Side-chain changes in an antibody Fv modelled against a Flavobacterium intein region

A surface that mixes acidic, basic and greasy side chains poses a chemical problem: a binder must cover the nonpolar groups without leaving nearby charges unpaired. The target here, the N-terminal splicing region of a Flavobacterium intein or possibly one domain of it, presented such a surface across its strands and loops. All structures and outcomes below are model predictions, and none was tested experimentally.

Target sequence: MKTKITFLLLMIVSVTLYSFKQQTSPVLTLTNIKTNKSIKVCEKYNPDKIEALLGKAITLDKEILEKGEAPVFTFNYDGLVMEMQNDQMKLLTITNKKWKLNKFTIGVNVEDIAAVHEKHDAKFVRDRRFKVKNSKAVIFAQTDSEQKVTKLGVVF

Starting Fv: VH: EVQLVESGGSVVQPGRALRLSCAASGITLSDGYTYWVRQAPGKGLEWLGYISGKEGIIYYADSVKGRFTISRDNSKNTLYLQMNSLRIEDTAVYYCAKVIYNDDGEYTGKEVWGQGTTVTVSS VL: QSVLTQPRSVSGSPGQSVTISCTGTSSRIGLWDYASWYQQHPGKAPKFMIYDDDLRPSGVPDRFSGSKSGNTASLIISGLQAEDEADYYCSSDTPRGKMVFGGGTQLTVL

A model of the two together, with the target as the first chain:
Amino acid sequence: MKTKITFLLLMIVSVTLYSFKQQTSPVLTLTNIKTNKSIKVCEKYNPDKIEALLGKAITLDKEILEKGEAPVFTFNYDGLVMEMQNDQMKLLTITNKKWKLNKFTIGVNVEDIAAVHEKHDAKFVRDRRFKVKNSKAVIFAQTDSEQKVTKLGVVF
Amino acid sequence: EVQLVESGGSVVQPGRALRLSCAASGITLSDGYTYWVRQAPGKGLEWLGYISGKEGIIYYADSVKGRFTISRDNSKNTLYLQMNSLRIEDTAVYYCAKVIYNDDGEYTGKEVWGQGTTVTVSS
Amino acid sequence: QSVLTQPRSVSGSPGQSVTISCTGTSSRIGLWDYASWYQQHPGKAPKFMIYDDDLRPSGVPDRFSGSKSGNTASLIISGLQAEDEADYYCSSDTPRGKMVFGGGTQLTVL
């Protein structure tokens, strides 16, 4: 009886630890609400793969913003701007309800984000900032006077 | 009352190093953003970099990246600017500035600046 | 070479209004986010005057106001007084969180 109880407790602890380990990776998913196409924005991507994942951009720009740096690729969609450099997302911004970041989109109350994410330091009154668990990425949410999100994005 | 006091400015030769300090009182530097700005004689303001609060994330201006290092000692409530390989164009008054938050940790539209410390780089 | 362009100088008479402009070179590099404004008298540290495009810190007179339209921010000073004679700087953040200042504008009150 002691051996069976000890084995069951070890099995329960192992399952619990495995579940926590699986959920410790940063999960920040950008989704087109209409098409259900999505991208995990904390992962590395070849810029050429983005349009296969999200659909064709309205424009795709390639610029060298600072002398000696790798080019920045900017993908422009209706209500979404994404910037990549060195195969990594550097900035994304959504401005309409065609897109969601995890479960959040334009027009939600910013306190809904605050209920799930720990706050991060901010530099503007109308721009609330939030941490992403296990990531250096910072969520930013710009708000109107009614605390409704008007711009939502991530800085990496 | 929040106060920032910069120190460590001096006259140095090109290629030398210098460390500036920004001591804070009346506020905790690890509560949000603090940053460095310089102003060359007769010139405008130039942002050099900042450090975030608890996470201590640091951003640098491209003009000083690789030569300057920002750090913070929370036990001394002091921000540092380590300047290496100094050049004549680094001659300036150096300011620190603090973004001020309310008791709930929200930014309320207030910044406090020190009075600056002068660095002169000449041969 | 600031990416935020301000006029070198502006002038006005006491009681008049002046506007100081601040224009980014593009929405990605210059005036990408909220604008701030600073006032600096000779030999003094800059003073925080406007934030979030159009909000005033506590203690700043309401004759100072800000606005932004497109890629241009404006500082409007109404009811000019002699003590308003100073240098004025705009600032904004780039998308990557770097801060930039404009080149500064010298205001003369005659």

Binder residues are marked HC (heavy chain) or LC (light chain), and unmarked residues belong to the target. Numbering is sequential along each chain. Each variant was made from and compared with the incumbent, the best design up to that point.

The predicted effect of HC Tyr50Trp + HC Tyr101Leu on binding was strongly negative. HC Tyr50 in CDR-H2 had grazed Lys123, and HC Tyr101 in CDR-H3 had hydrogen-bonded to the Ala122 backbone. The variant could not be placed reliably on the target, and neither change could be blamed alone.

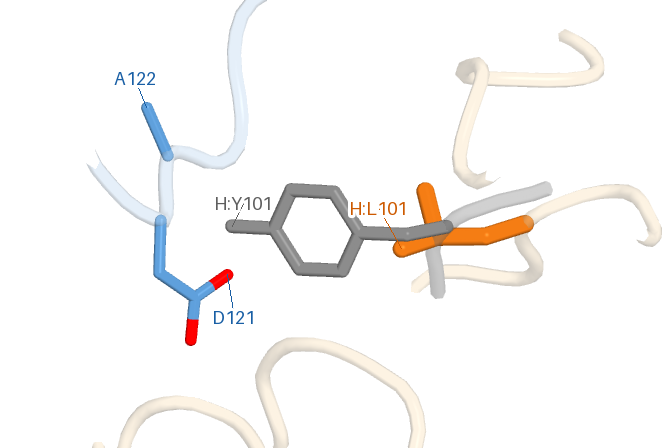
HC Tyr101Leu near Asp121 and Ala122, with the old side chain gray, the new one orange and target residues blue. Here and below, any dashes link polar atoms that lie close in one sampled model; the text counts only contacts that most of the models share.

In simulations of the complex, the HC Asn102Asp variant bound far less favorably than the incumbent. This CDR-H3 asparagine had no steady target contact, and the variant gave no dependable pose. The change added a negative charge, but the contacts did not explain the result.

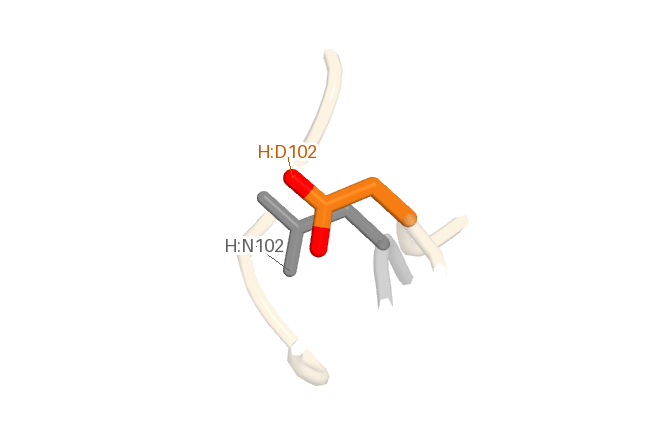
HC Asn102Asp, with no target residue close enough to be drawn.

The expected effect of LC Arg28Tyr was weaker binding. The CDR-L1 arginine had formed salt bridges with Glu63 and Glu83 and rested against Leu65, whereas tyrosine only brushed Val81. This acidic patch probably suited a long cationic side chain better than a neutral ring.

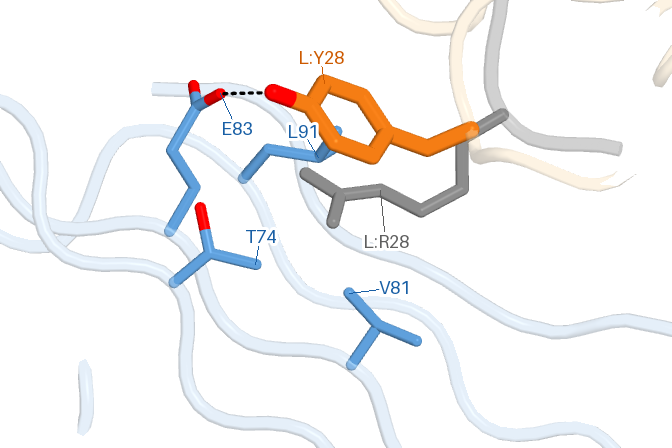
LC Arg28Tyr near Thr74, Val81, Glu83 and Leu91, with the old binder laid onto the new pose.

The predicted consequence of LC Tyr51Ser was strengthened binding. The framework tyrosine had packed against Val125. Serine made no steady contact, but LC Leu55 now reached Val125, suggesting that removing the ring let CDR-L2 settle against the target loop. This variant became the incumbent.

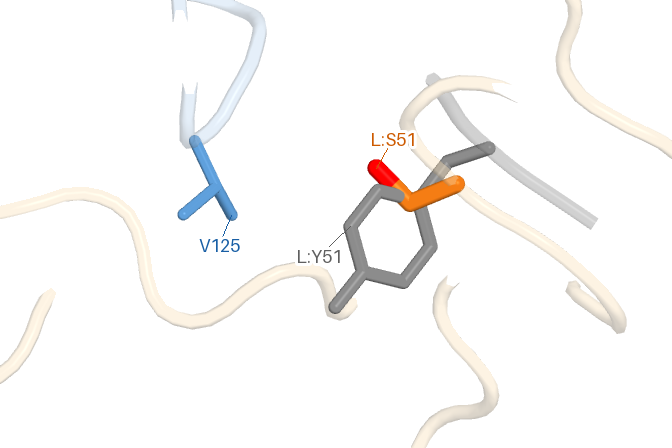
LC Tyr51Ser beside Val125.

The computed affinity of HC Ser52Lys + HC Glu55Trp + LC Leu31Tyr + LC Asp52Trp came out far behind the incumbent's. HC Ser52 had grazed Asp121, HC Glu55 had paired with Lys131, and LC Leu31 had no steady contact. LC Asp52 in CDR-L2 had packed against Phe124 and Val125 and hydrogen-bonded to the backbone of Val125 and Arg126. No reliable pose emerged. Added bulk and lost polar partners were plausible causes, but could not be separated.

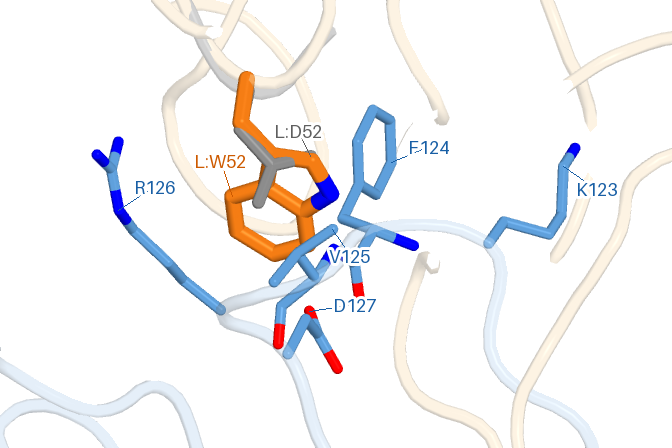
LC Asp52Trp beside the target stretch from Lys123 to Asp127, with the variant laid onto the earlier design's pose.

The modelled effect of LC Leu55Thr on binding was strongly negative. Leucine had lain against Val125 and Arg126, while threonine touched neither steadily. A hydrogen bond gained between LC Arg96 and Gln85 did not compensate. The shorter, more polar side chain probably could not cover this patch.

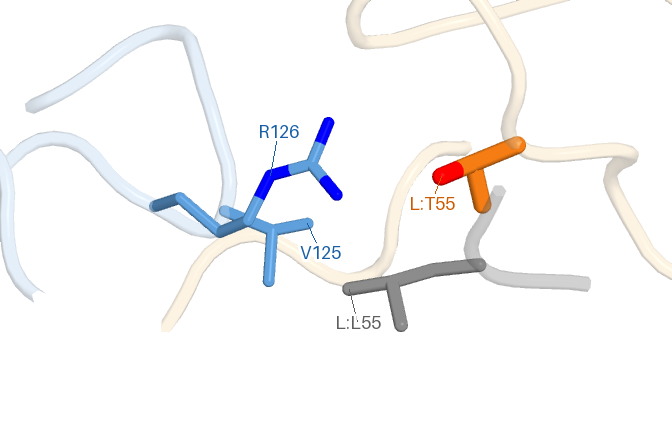
LC Leu55Thr near Val125 and Arg126.

In simulations, the LC Leu55Ala variant bound far less favorably than the incumbent. The leucine that had covered Val125 and Arg126 was cut back to a methyl group, and no trustworthy pose was found. Since alanine is nonpolar, both results at this position pointed to a need for leucine's reach.

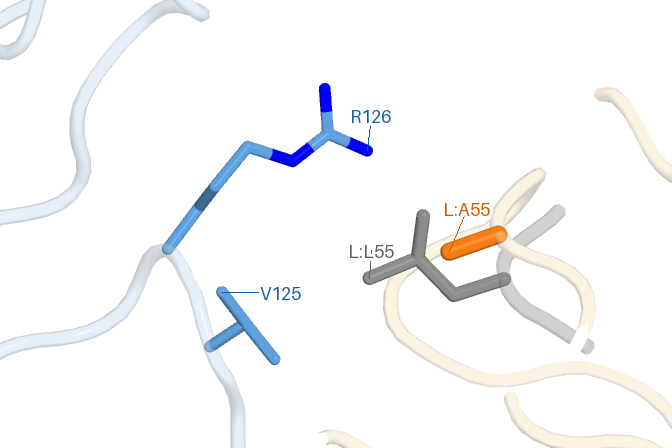
LC Leu55Ala near Val125 and Arg126.

The expected effect of HC Gly105Glu + LC Pro95Gly was weaker binding. HC Gly105 had grazed Lys119, but glutamate found no steady partner. LC Pro95 in CDR-L3 had lightly touched Leu91 and Val155, and glycine kept only the latter. HC Tyr101 gained packing on Val125 but lost its bond to Ala122, HC Asp104 lost its backbone bond to Lys119, and HC Tyr107 left Lys123. Exchanging glycine or proline alters backbone freedom, so either change may have shifted CDR-H3.

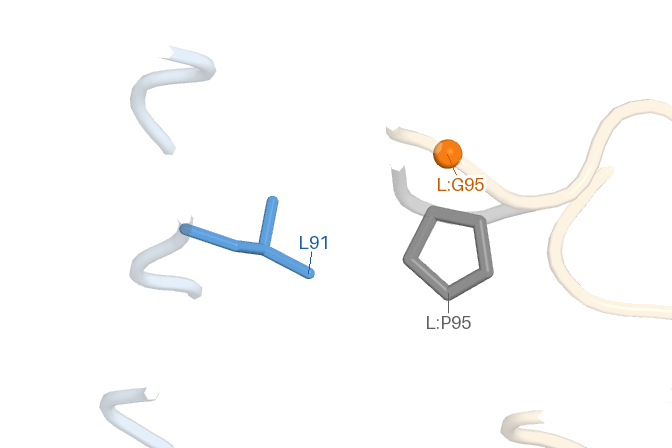
LC Pro95Gly near Leu91.

The predicted consequence of HC Ser52Tyr + LC Arg28Asn + LC Ile29Phe + LC Asp93Met was weakened binding. HC Tyr52 packed against His120, but the two CDR-L1 changes gave up the salt bridge to Glu63 and the packing on Leu65. LC Met93 lay against Lys123 and Phe124 without aspartate's salt bridge to the lysine. Elsewhere, HC Gly32 bonded to Asp121, and HC Val99 and HC Glu111 engaged Lys123 as HC Tyr50 left it. The light-chain losses may have outweighed these gains, though no change was isolated.

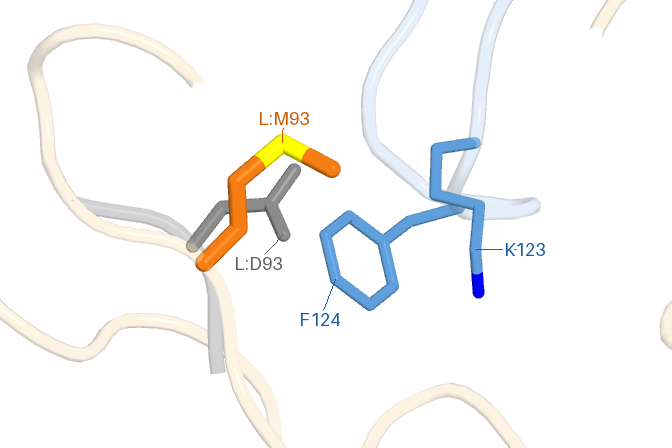
LC Asp93Met beside Lys123 and Phe124.

The computed affinity of the LC Asp52Trp variant came out behind the incumbent's. Tryptophan packed against Phe124, Arg126, Asp127 and Gln142, but the hydrogen bonds to the Val125 and Arg126 backbone disappeared. LC Tyr34 also lost its packing on Arg126 and LC Leu55 on Val125, while HC Ser52 and HC Lys54 gained bonds to Asp121. Broader packing apparently did not replace a small polar group fitted to the backbone.

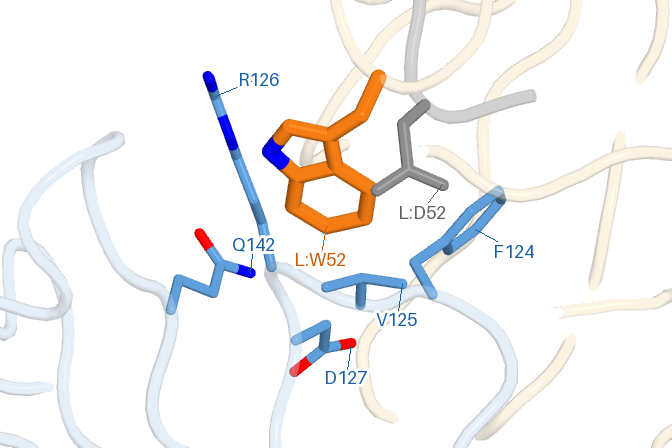
LC Asp52Trp among Phe124, Val125, Arg126, Asp127 and Gln142.

The predicted effect of LC Asp52Ile on binding was strongly negative. Isoleucine kept only the Phe124 contact, and the same bonds to Asp121 appeared. LC Asp54 lost its salt bridge to Arg126, LC Tyr34 its packing on that residue, and HC Asp104 its bond to Lys119. Like tryptophan, isoleucine forfeited the backbone hydrogen bonds, and it probably fared worse because it offered less packing in return.

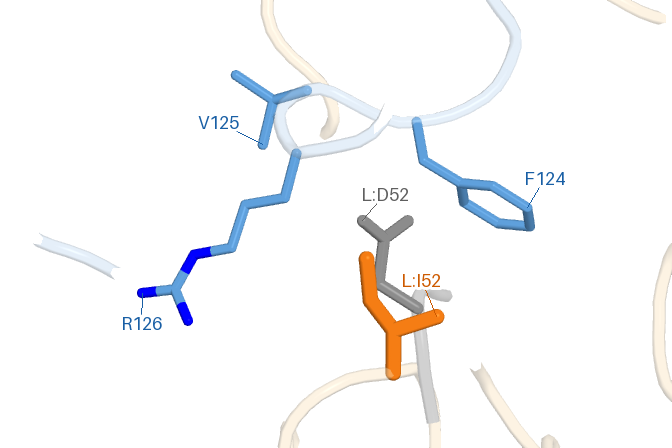
LC Asp52Ile beside Phe124, Val125 and Arg126.

In simulations, HC Tyr33Pro + HC Tyr50Phe + LC Tyr34Phe + LC Asp52Asn bound far less favorably than the incumbent. HC Tyr33 in CDR-H1 had covered Asp121, Ala122 and Lys123, and HC Tyr50 had packed against Lys123. LC Tyr34 in CDR-L1 and LC Asp52 had both bonded to the Arg126 backbone. The variant could not be placed with confidence, so its several disturbances to this loop could not be ranked.

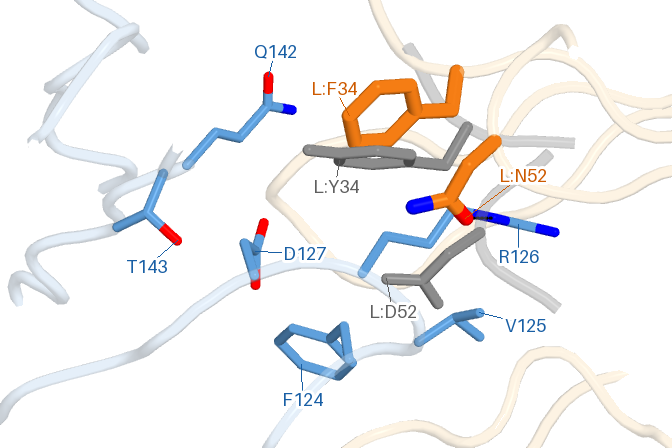
LC Tyr34Phe + LC Asp52Asn near Phe124 to Asp127, Gln142 and Thr143.

The expected effect of HC Tyr33Phe + LC Tyr34Phe was binding neither appreciably stronger nor weaker. HC Phe33 kept the packing on Asp121, Ala122 and Lys123. LC Phe34 still met Phe124, Arg126 and Gln142, although the Asp127 contact and the bond to the Arg126 backbone were gone. The rings thus seemed to matter more than their hydroxyls. The incumbent was retained.

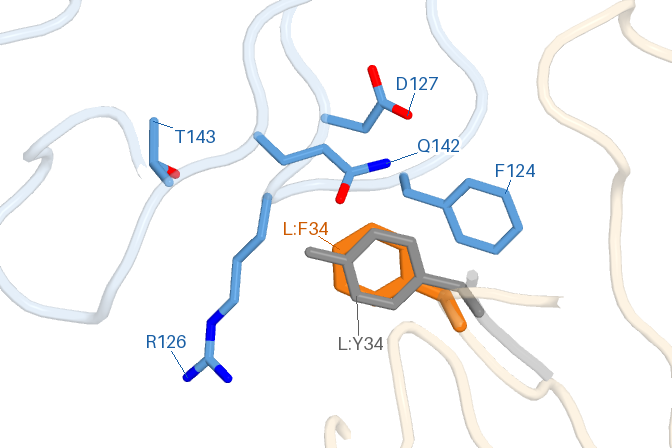
LC Tyr34Phe among Phe124, Arg126, Asp127, Gln142 and Thr143.

The predicted consequence of HC Tyr101Asn + LC Arg96Tyr was strengthened binding. HC Asn101 gave up the bond to Ala122 and only grazed Asp121. In CDR-L3, LC Tyr96 replaced a salt bridge to Glu83 with a hydrogen bond and packed against Lys90 and Leu91. That packing may have offset the loss of the LC Arg28 bridge to Glu63 and a new proximity of HC Glu106 to HC Glu111, although neither change was tested alone. Both were carried forward.

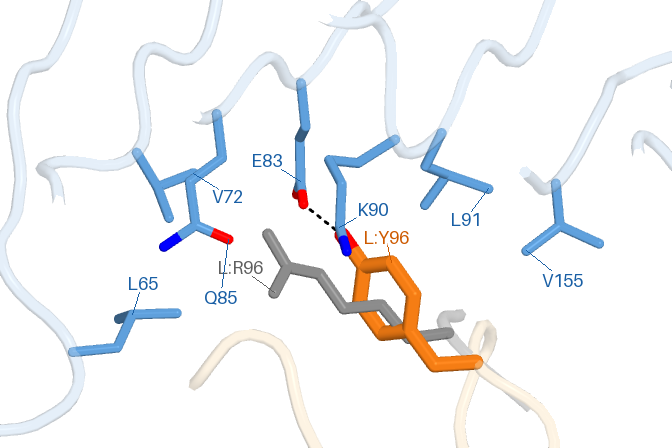
LC Arg96Tyr with nearby target residues, including Glu83, Lys90, Leu91 and Val155.

The computed affinity of HC Glu55Asp + LC Lys98Arg came out about even with the incumbent's. The shorter CDR-H2 acid kept the salt bridge to Lys131 but no longer packed against it, and LC position 98 had no steady contact before or after. LC Asp93 gained packing on Lys123, and the two HC glutamates separated. Charge appeared more important than length opposite Lys131. Neither change was kept.

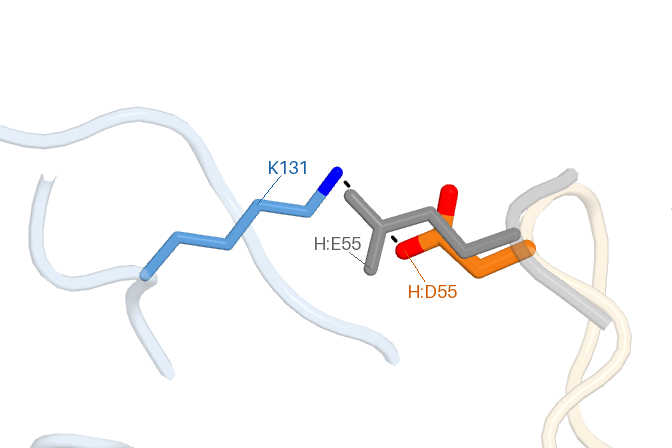
HC Glu55Asp beside Lys131.

The predicted effect of HC Thr34Ser + LC Asp33Asn + LC Tyr96Trp + LC Gly97Leu on binding was positive. HC position 34 made no steady contact in either form. LC Asp33 in CDR-L1 had paired with Lys151 but sat close to the like-charged Asp127. Asparagine gave up that pairing, hydrogen-bonded to Asp127, kept the bond to Gln142 and packed against Phe124. LC Trp96 lost the bond to Glu83 but covered Val155 as well as Lys90 and Leu91, and bonded to the Phe156 backbone. LC Leu97 reached Arg129, where glycine had made no steady contact.

Nearby, LC Trp32 gained packing on Phe140, LC Asp93 on Lys123, and LC Pro95 a backbone bond to Arg129, while HC Tyr33 left Lys123. Relief of charge repulsion and wider CDR-L3 packing were plausible contributors, though none was isolated. All four changes were kept.

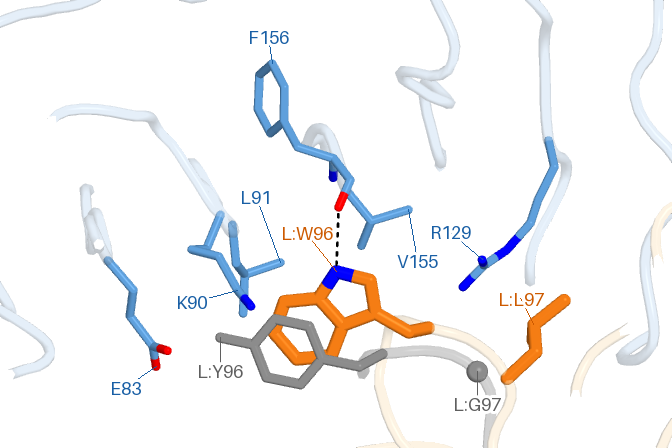
LC Tyr96Trp + LC Gly97Leu among Glu83, Lys90, Leu91, Arg129, Val155 and Phe156.

This variant was the best design overall, with a confidently modelled interface and predicted binding far better than at the start. Its net changes were HC Thr34Ser + HC Tyr101Asn + LC Asp33Asn + LC Tyr51Ser + LC Arg96Trp + LC Gly97Leu.

Final Fv: VH: EVQLVESGGSVVQPGRALRLSCAASGITLSDGYSYWVRQAPGKGLEWLGYISGKEGIIYYADSVKGRFTISRDNSKNTLYLQMNSLRIEDTAVYYCAKVINNDDGEYTGKEVWGQGTTVTVSS VL: QSVLTQPRSVSGSPGQSVTISCTGTSSRIGLWNYASWYQQHPGKAPKFMISDDDLRPSGVPDRFSGSKSGNTASLIISGLQAEDEADYYCSSDTPWLKMVFGGGTQLTVL

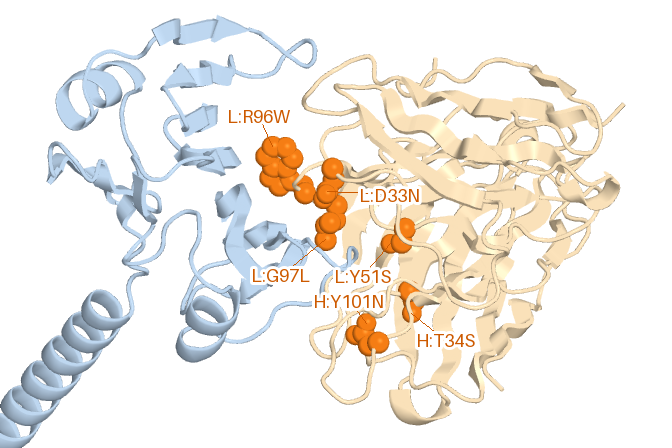
The final complex, with the target pale blue, the binder pale orange and side chains that differ from the start as orange spheres.

Overall, the predictions favored a binder that gripped the target loop from Asp121 to Arg126. The single changes supported aspartate at LC 52 for backbone hydrogen bonds, leucine at LC 55 over Val125 and Arg126, a small residue at LC 51, and arginine at LC 28 facing Glu63 and Glu83. Combined changes gave less direct support for aromatic rings at HC 33 and LC 34, an acid at HC 55 opposite Lys131, a neutral amide at LC 33 beside Asp127, a large aromatic at LC 96 over Lys90, Leu91 and Val155, and leucine at LC 97 against Arg129. The predictions disfavored hydrophobic replacements at LC 52, shorter side chains at LC 55, loss of the charge at LC 28, and aspartate at HC 102.